# Varying a minibinder against a YqcC family protein

The binder covers a patch of helices and loops on a YqcC family protein from the Alteromonas/Salinimonas group. Prolines, methionines and aromatic rings line this surface, alongside charged residues and exposed backbone. All structures and outcomes here are predictions, with no measurements behind them.

Target sequence: MIDASTLADQLDAIERYLKTHQLWSTDTPEPAALASTKPFAVDTLTFEQWLQFLFLPKARQYALQHGCLPPGMSIAPMAKEVYQHQHSELIHKLLVLDHYSAREVTDD

Starting binder, 90 residues: SLDELIEKYEEQISNTKRDITNVIRRIIARRRRNGEKGGAEDVLAEIAAAAADPDAELDEDVRLLALLLAFYWELMFRYLELLEEKKKQQ

Modelled complex:
Amino acid sequence: MIDASTLADQLDAIERYLKTHQLWSTDTPEPAALASTKPFAVDTLTFEQWLQFLFLPKARQYALQHGCLPPGMSIAPMAKEVYQHQHSELIHKLLVLDHYSAREVTDD
Amino acid sequence: SLDELIEKYEEQISNTKRDITNVIRRIIARRRRNGEKGGAEDVLAEIAAAAADPDAELDEDVRLLALLLAFYWELMFRYLELLEEKKKQQ
């Protein structure tokens, strides 16, 4: 069982990676791009924009409210497809989150 | 409208589930023709292992399956959020 402070630290580490590896945007996408109905907003956002503007805020709010991550997460395979052999540290951090999400399902 | 958005997600989820099923069947059929053993759970384990290994490469159909599973999760999470929003409106 992972507590909320540990989850926050994990999300902070992802944010820090994005900022230190030139994946963090200073410009906010248009509201229409953020409102995409496609999975991962693949039609309007880059994967790192999806992480920054949609995933991280929602995951932080969810963790604060529930003390856990959304169940059944599968983000690391998407990151692997996008980045392939690049940013392996980021892919690993996302895999750790997916693993924590899977453990929450199995304990019930 | 919220109802129209919910229906759009339901259609996408249904289509994604169908595509997952078809890709799994295609992978298993090809592996059986090649004399290989194993089922869907073995393919899922390969996907997880590949994410852990920077040098790992998956064949094209297994990569497609990994993406479809990720898409399915994201669509379901968005869909469930919309259902909660609808409940709060009335």

Each variant is compared with its parent, the best design so far.

## 1. W73F

Binder W73, in helix 3, rests against target W50, P70, G72, M73 and I75 and hydrogen-bonds to the P71 backbone. The W73F form is predicted to perform far worse than the parent. Phenylalanine loses the W50 contact and the hydrogen bond, suggesting that the indole's size and NH matter.

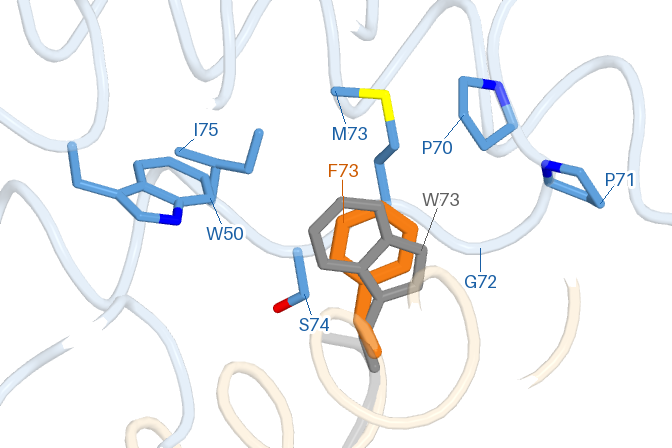
W73F near target W50 and P70 through I75, with the old side chain gray, the new one orange and target residues blue. These views use one predicted model apiece and draw its polar contacts as dashes; the text counts only contacts that most of the models share.

## 2. Q12N

Binder Q12, in helix 1, hydrogen-bonds to the target's T37 backbone. Q12N weakens the modelled interaction. Asparagine keeps the bond, but binder I47 and F71 lose some packing, perhaps because the shorter side chain shifts the binder.

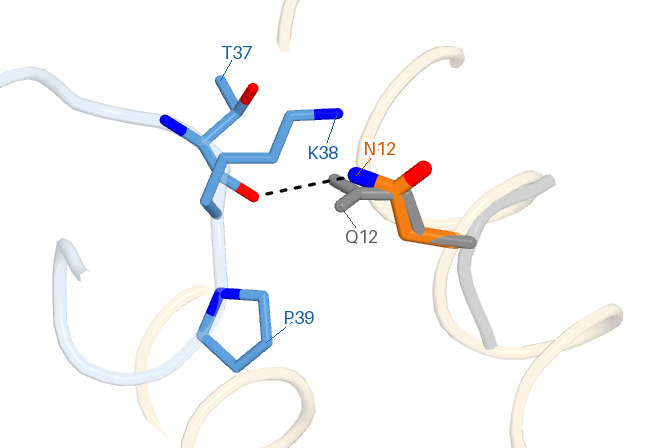
Q12N near target T37, K38 and P39.

## 3. L69W and L75I

In binder helix 3, L69 grazes target S74 and L75 lies against P39. Predicted binding is greatly diminished. No reliable bound arrangement emerges, so the contacts cannot separate the added bulk from the altered branching.

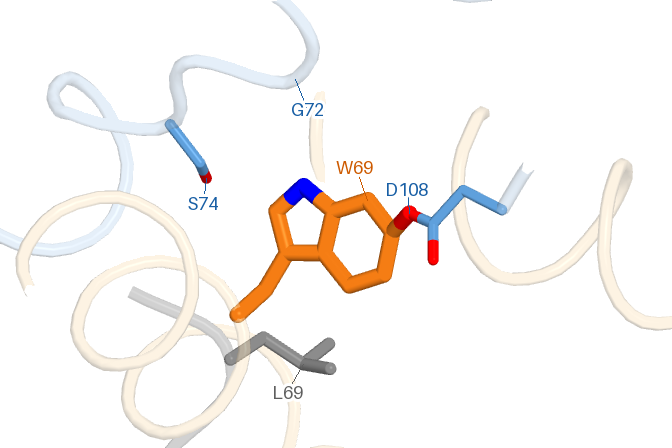
L69W near target G72, S74 and D108.

## 4. A66L and L75I

Binder A66, also in helix 3, brushes target P77, while L75 contacts P39. With both changes, expected affinity falls sharply. The binder's placement is again uncertain. L75I is a suspect, being shared with variant 3, but neither variant isolates it.

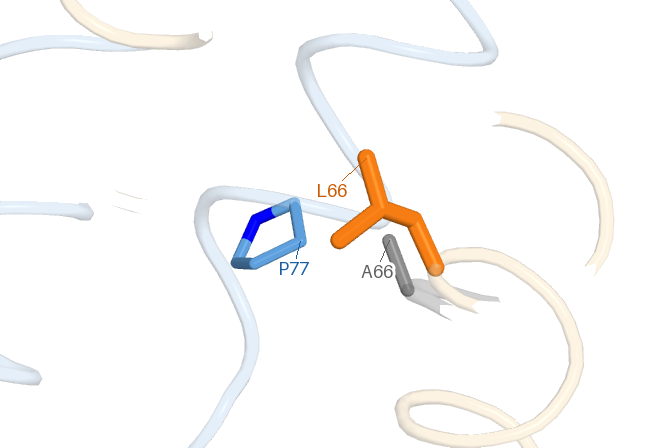
A66L, overlaid on the parent's pose, near target P77.

## 5. R63E

Binder R63, in helix 3, forms a salt bridge with target E81. The R63E form is predicted to perform worse than the parent. Glutamate finds no stable partner, probably because an attractive pair has become two like charges.

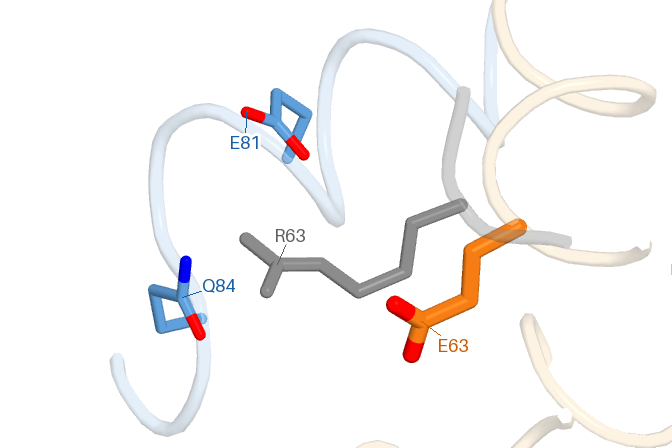
R63E near target E81 and Q84.

## 6. A52F

Binder loop residue A52 only skims target L95. A52F leaves the modelled interaction about the same. The ring reaches target H99, but binder I47, P54 and F71 each lose a contact, which may cancel the gain. The change is not kept.

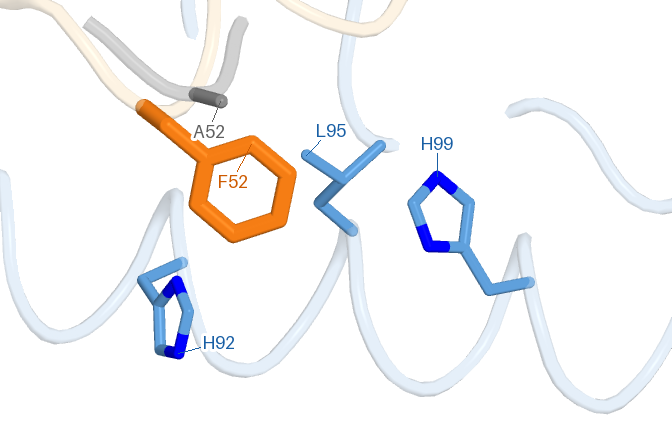
A52F near target H92, L95 and H99.

## 7. E74Q

Binder E74, in helix 3, nestles against target P39, F40 and W50 and hydrogen-bonds to the F40 backbone. Predicted binding is greatly diminished, with no dependable docked structure. Glutamine is similar in size, so the site probably prefers a charged carboxylate, a strong hydrogen-bond acceptor.

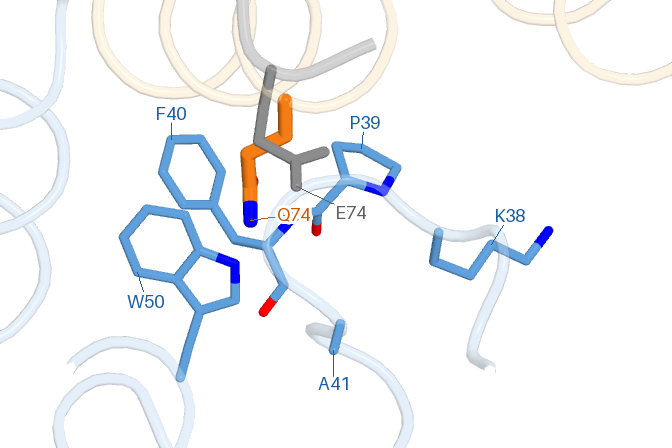
E74Q, overlaid on the parent's pose, near target P39, F40 and W50.

## 8. A50R and L69Q

Binder A50, in helix 2, grazes target K80, and L69 grazes S74. With these changes, expected affinity falls steeply. R50 stays marginal, Q69 hydrogen-bonds to target S74 and the G72 backbone, and binder A56 gains a backbone bond to K80. Lost packing by binder P54 and F71 may outweigh these gains, though neither change can be singled out.

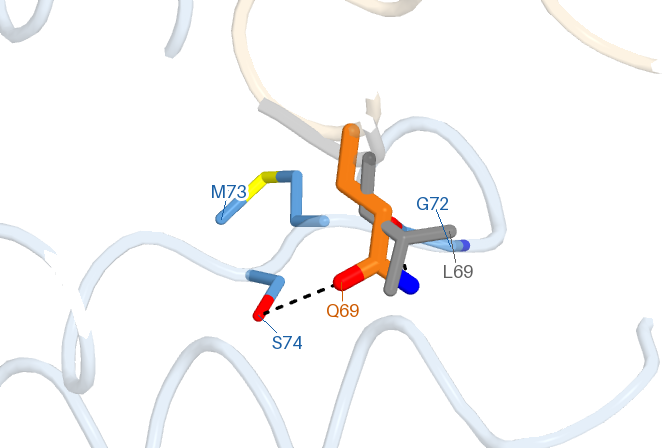
L69Q near target G72, M73 and S74, with the parent overlaid on the variant's pose.

## 9. A48W and L67H

Binder A48, in helix 2, brushes target L95, and L67, in helix 3, sits against target M78 and E81. This form is predicted to perform far worse than the parent. Its placement is unreliable, so crowding by tryptophan and a polar ring beside methionine are only possible causes.

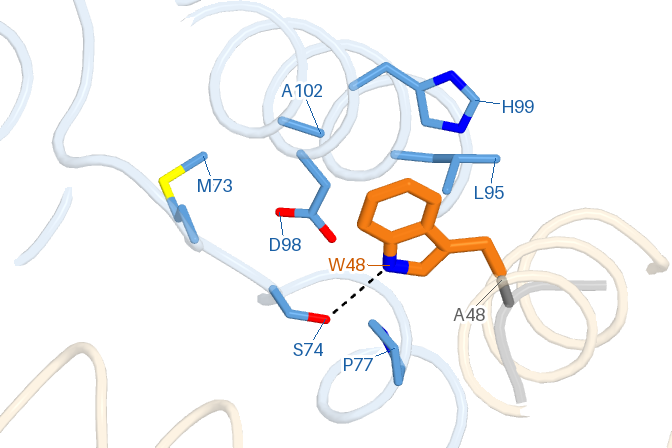
A48W near target P77, L95 and H99.

## 10. L75G

Binder L75 covers target P39. L75G weakens the modelled interaction. Glycine makes no lasting contact, and binder Q12, A70 and F71 each lose one, although A50 gains a backbone bond to target K80. Leucine's shape probably helps seat the helix on the proline.

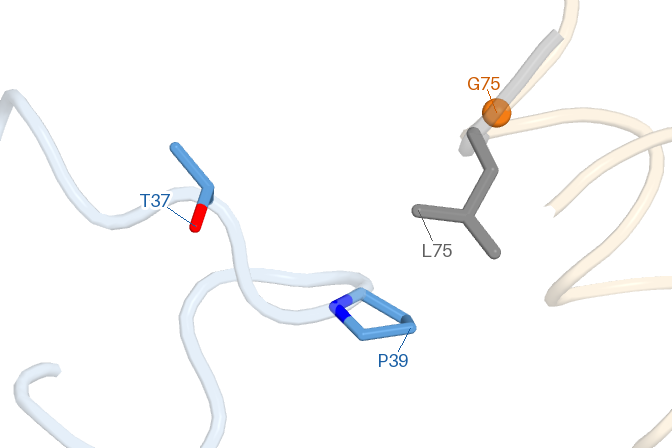
L75G near target T37 and P39.

## 11. R63Y and F71W

Binder R63 pairs with target E81, and F71, in helix 3, fits among target P39, F40, V42 and M78. Predicted binding is greatly diminished, and no trustworthy complex forms. Tyrosine cannot make the salt bridge and tryptophan may be too large, but their effects are not separated.

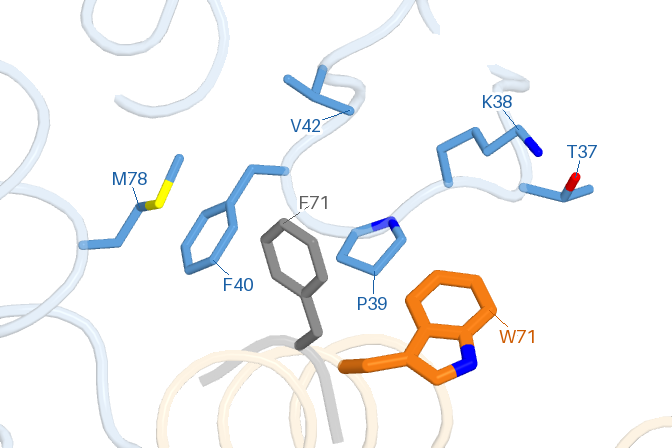
F71W near target P39, F40, V42 and M78.

## 12. A70S

Binder A70, in helix 3, touches target F40 and S74. With A70S, expected affinity rises. Serine keeps the F40 contact and hydrogen-bonds to both the side chain and backbone of target S74. Its hydroxyl apparently finds polar partners while adding little bulk. This variant becomes the parent.

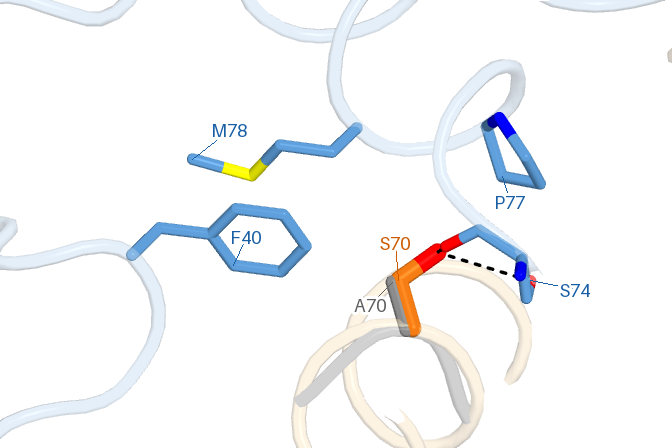
A70S near target F40, S74, P77 and M78.

## 13. F71M and W73F

Binder F71 contacts target P39, F40, V42 and M78, while W73 lies along P70 through I75 and bonds to the P71 backbone. This form is predicted to perform far worse than the parent. Methionine misses V42 and M78, phenylalanine drops the P71 bond, and binder S70 loses its bond to the target S74 side chain. Given variant 1, W73F alone could explain the decline.

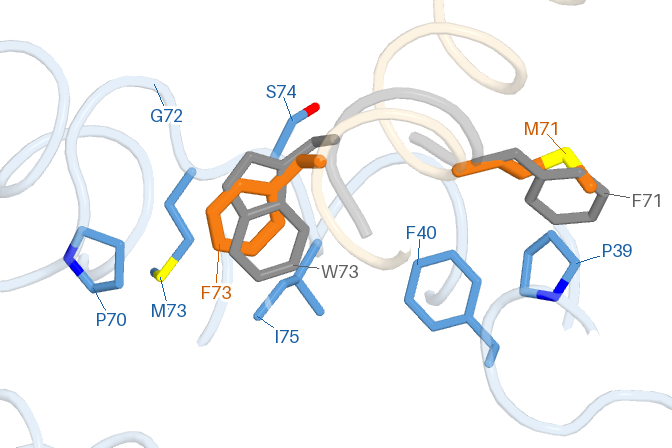
F71M and W73F near target P39, F40, P70 and I75.

## 14. K8S and A56Q

Binder K8, in helix 1, leans on target T37, and loop residue A56 skims K80. The pair leaves the modelled interaction essentially unchanged. Both new residues make only glancing contact, suggesting that these side chains contribute little. Neither change is kept.

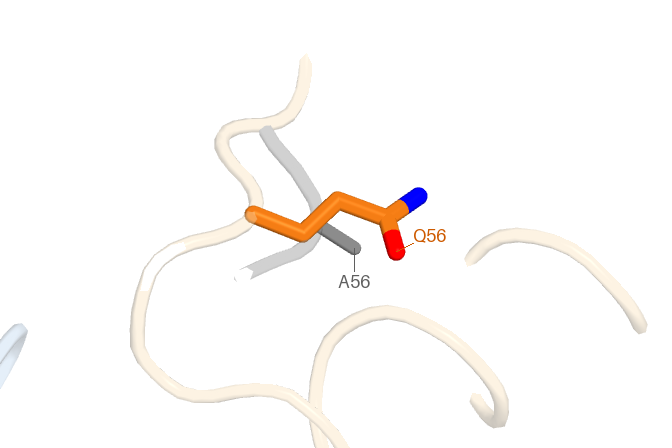
A56Q, with no target residue close enough to draw.

## 15. W73F

In the S70 parent, binder W73 contacts target P70, G72, M73 and I75 and bonds to the P71 backbone. Predicted binding is greatly diminished. Phenylalanine keeps that packing and adds target S74, which points to the missing hydrogen bond as the likely cost.

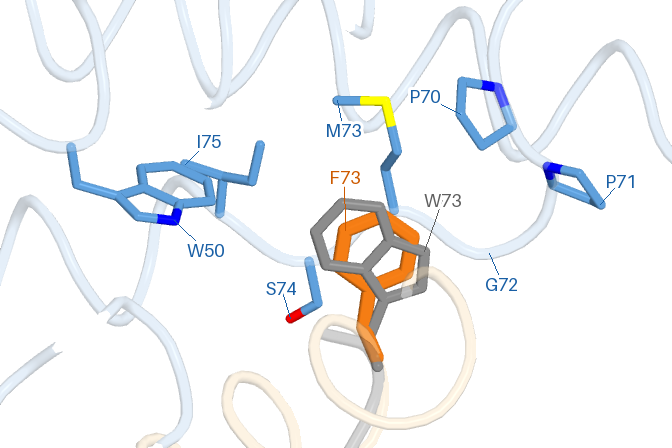
W73F near target W50 and P70 through I75.

## 16. K8G and E74D

Binder K8 touches target T37. Binder E74 contacts target P39, F40 and W50, here hydrogen-bonding to both W50 and the F40 backbone. With both changes, expected affinity rises. Glycine lets go of T37, while aspartate loses W50 but keeps P39, F40 and the backbone bond. Unlike glutamine, it retains the charge. The contacts do not explain the gain, and neither change is isolated. Both pass into the new parent.

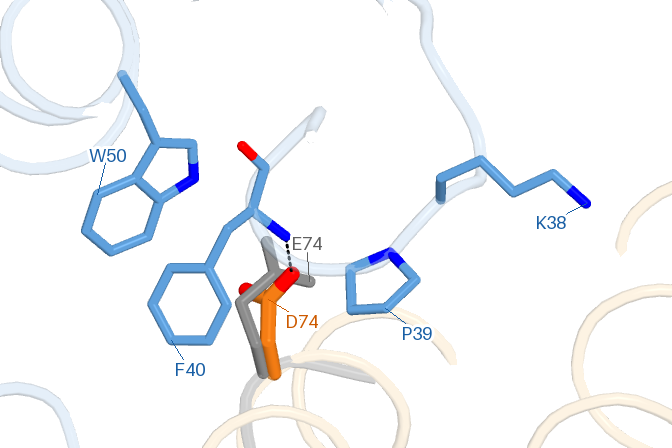
E74D near target K38, P39, F40 and W50.

## 17. W73F

In this parent, binder W73 touches target W50 again, keeping its other packing and the P71 backbone bond. The W73F form is predicted to perform far worse. The W50 contact and the bond vanish, and binder R78 approaches like-charged target K58. Loss of that bond recurs in every W73F variant, making it the likeliest cause.

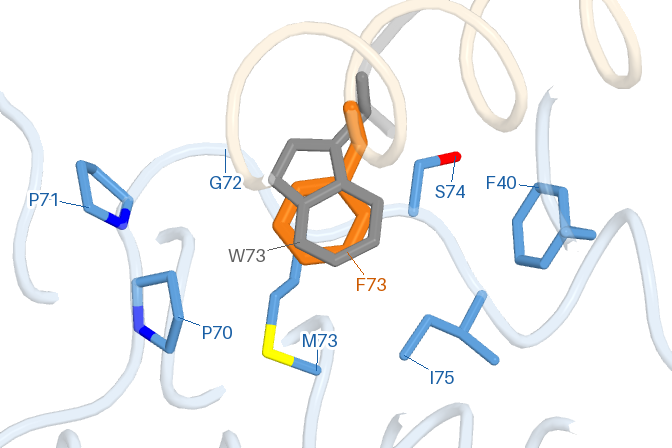
W73F near target F40 and P70 through I75.

## What this target wants from a binder

The best design is variant 16, which carries K8G, A70S and E74D. It is predicted to bind far better than the start, with a confidently modelled interface.

Final binder: SLDELIEGYEEQISNTKRDITNVIRRIIARRRRNGEKGGAEDVLAEIAAAAADPDAELDEDVRLLALLLSFYWDLMFRYLELLEEKKKQQ

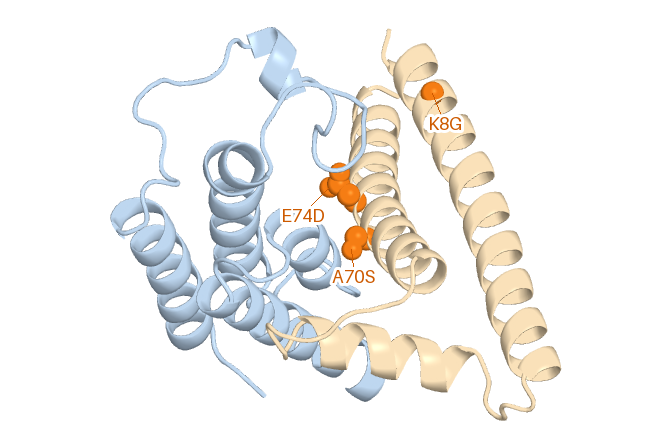
The final complex, with the target pale blue, the binder pale orange and side chains that differ from the start as orange spheres.

The predictions favor an interface carried by binder helix 3. They prefer tryptophan at 73 to bond with the target's P71 backbone, an acid at 74 against the F40 backbone, and serine at 70, which finally bonds to both target S74 and the M78 backbone. Binder L75 suits target P39, and R63 complements target E81. Binder F71 and L67 supply hydrophobic packing around target M78, though neither is changed alone.

Binder F77 and E81 meet target K58 but are untested. Outside helix 3, glutamine is preferred to asparagine at binder position 12, while positions 8, 52 and 56 appear tolerant.

The predictions argue against removing the indole at 73, neutralizing 74, reversing the charge at 63 or stripping the side chain from 75. Paired changes that enlarge residues 48, 50, 66, 69 or 71 also fare badly, although the blame within each pair remains open.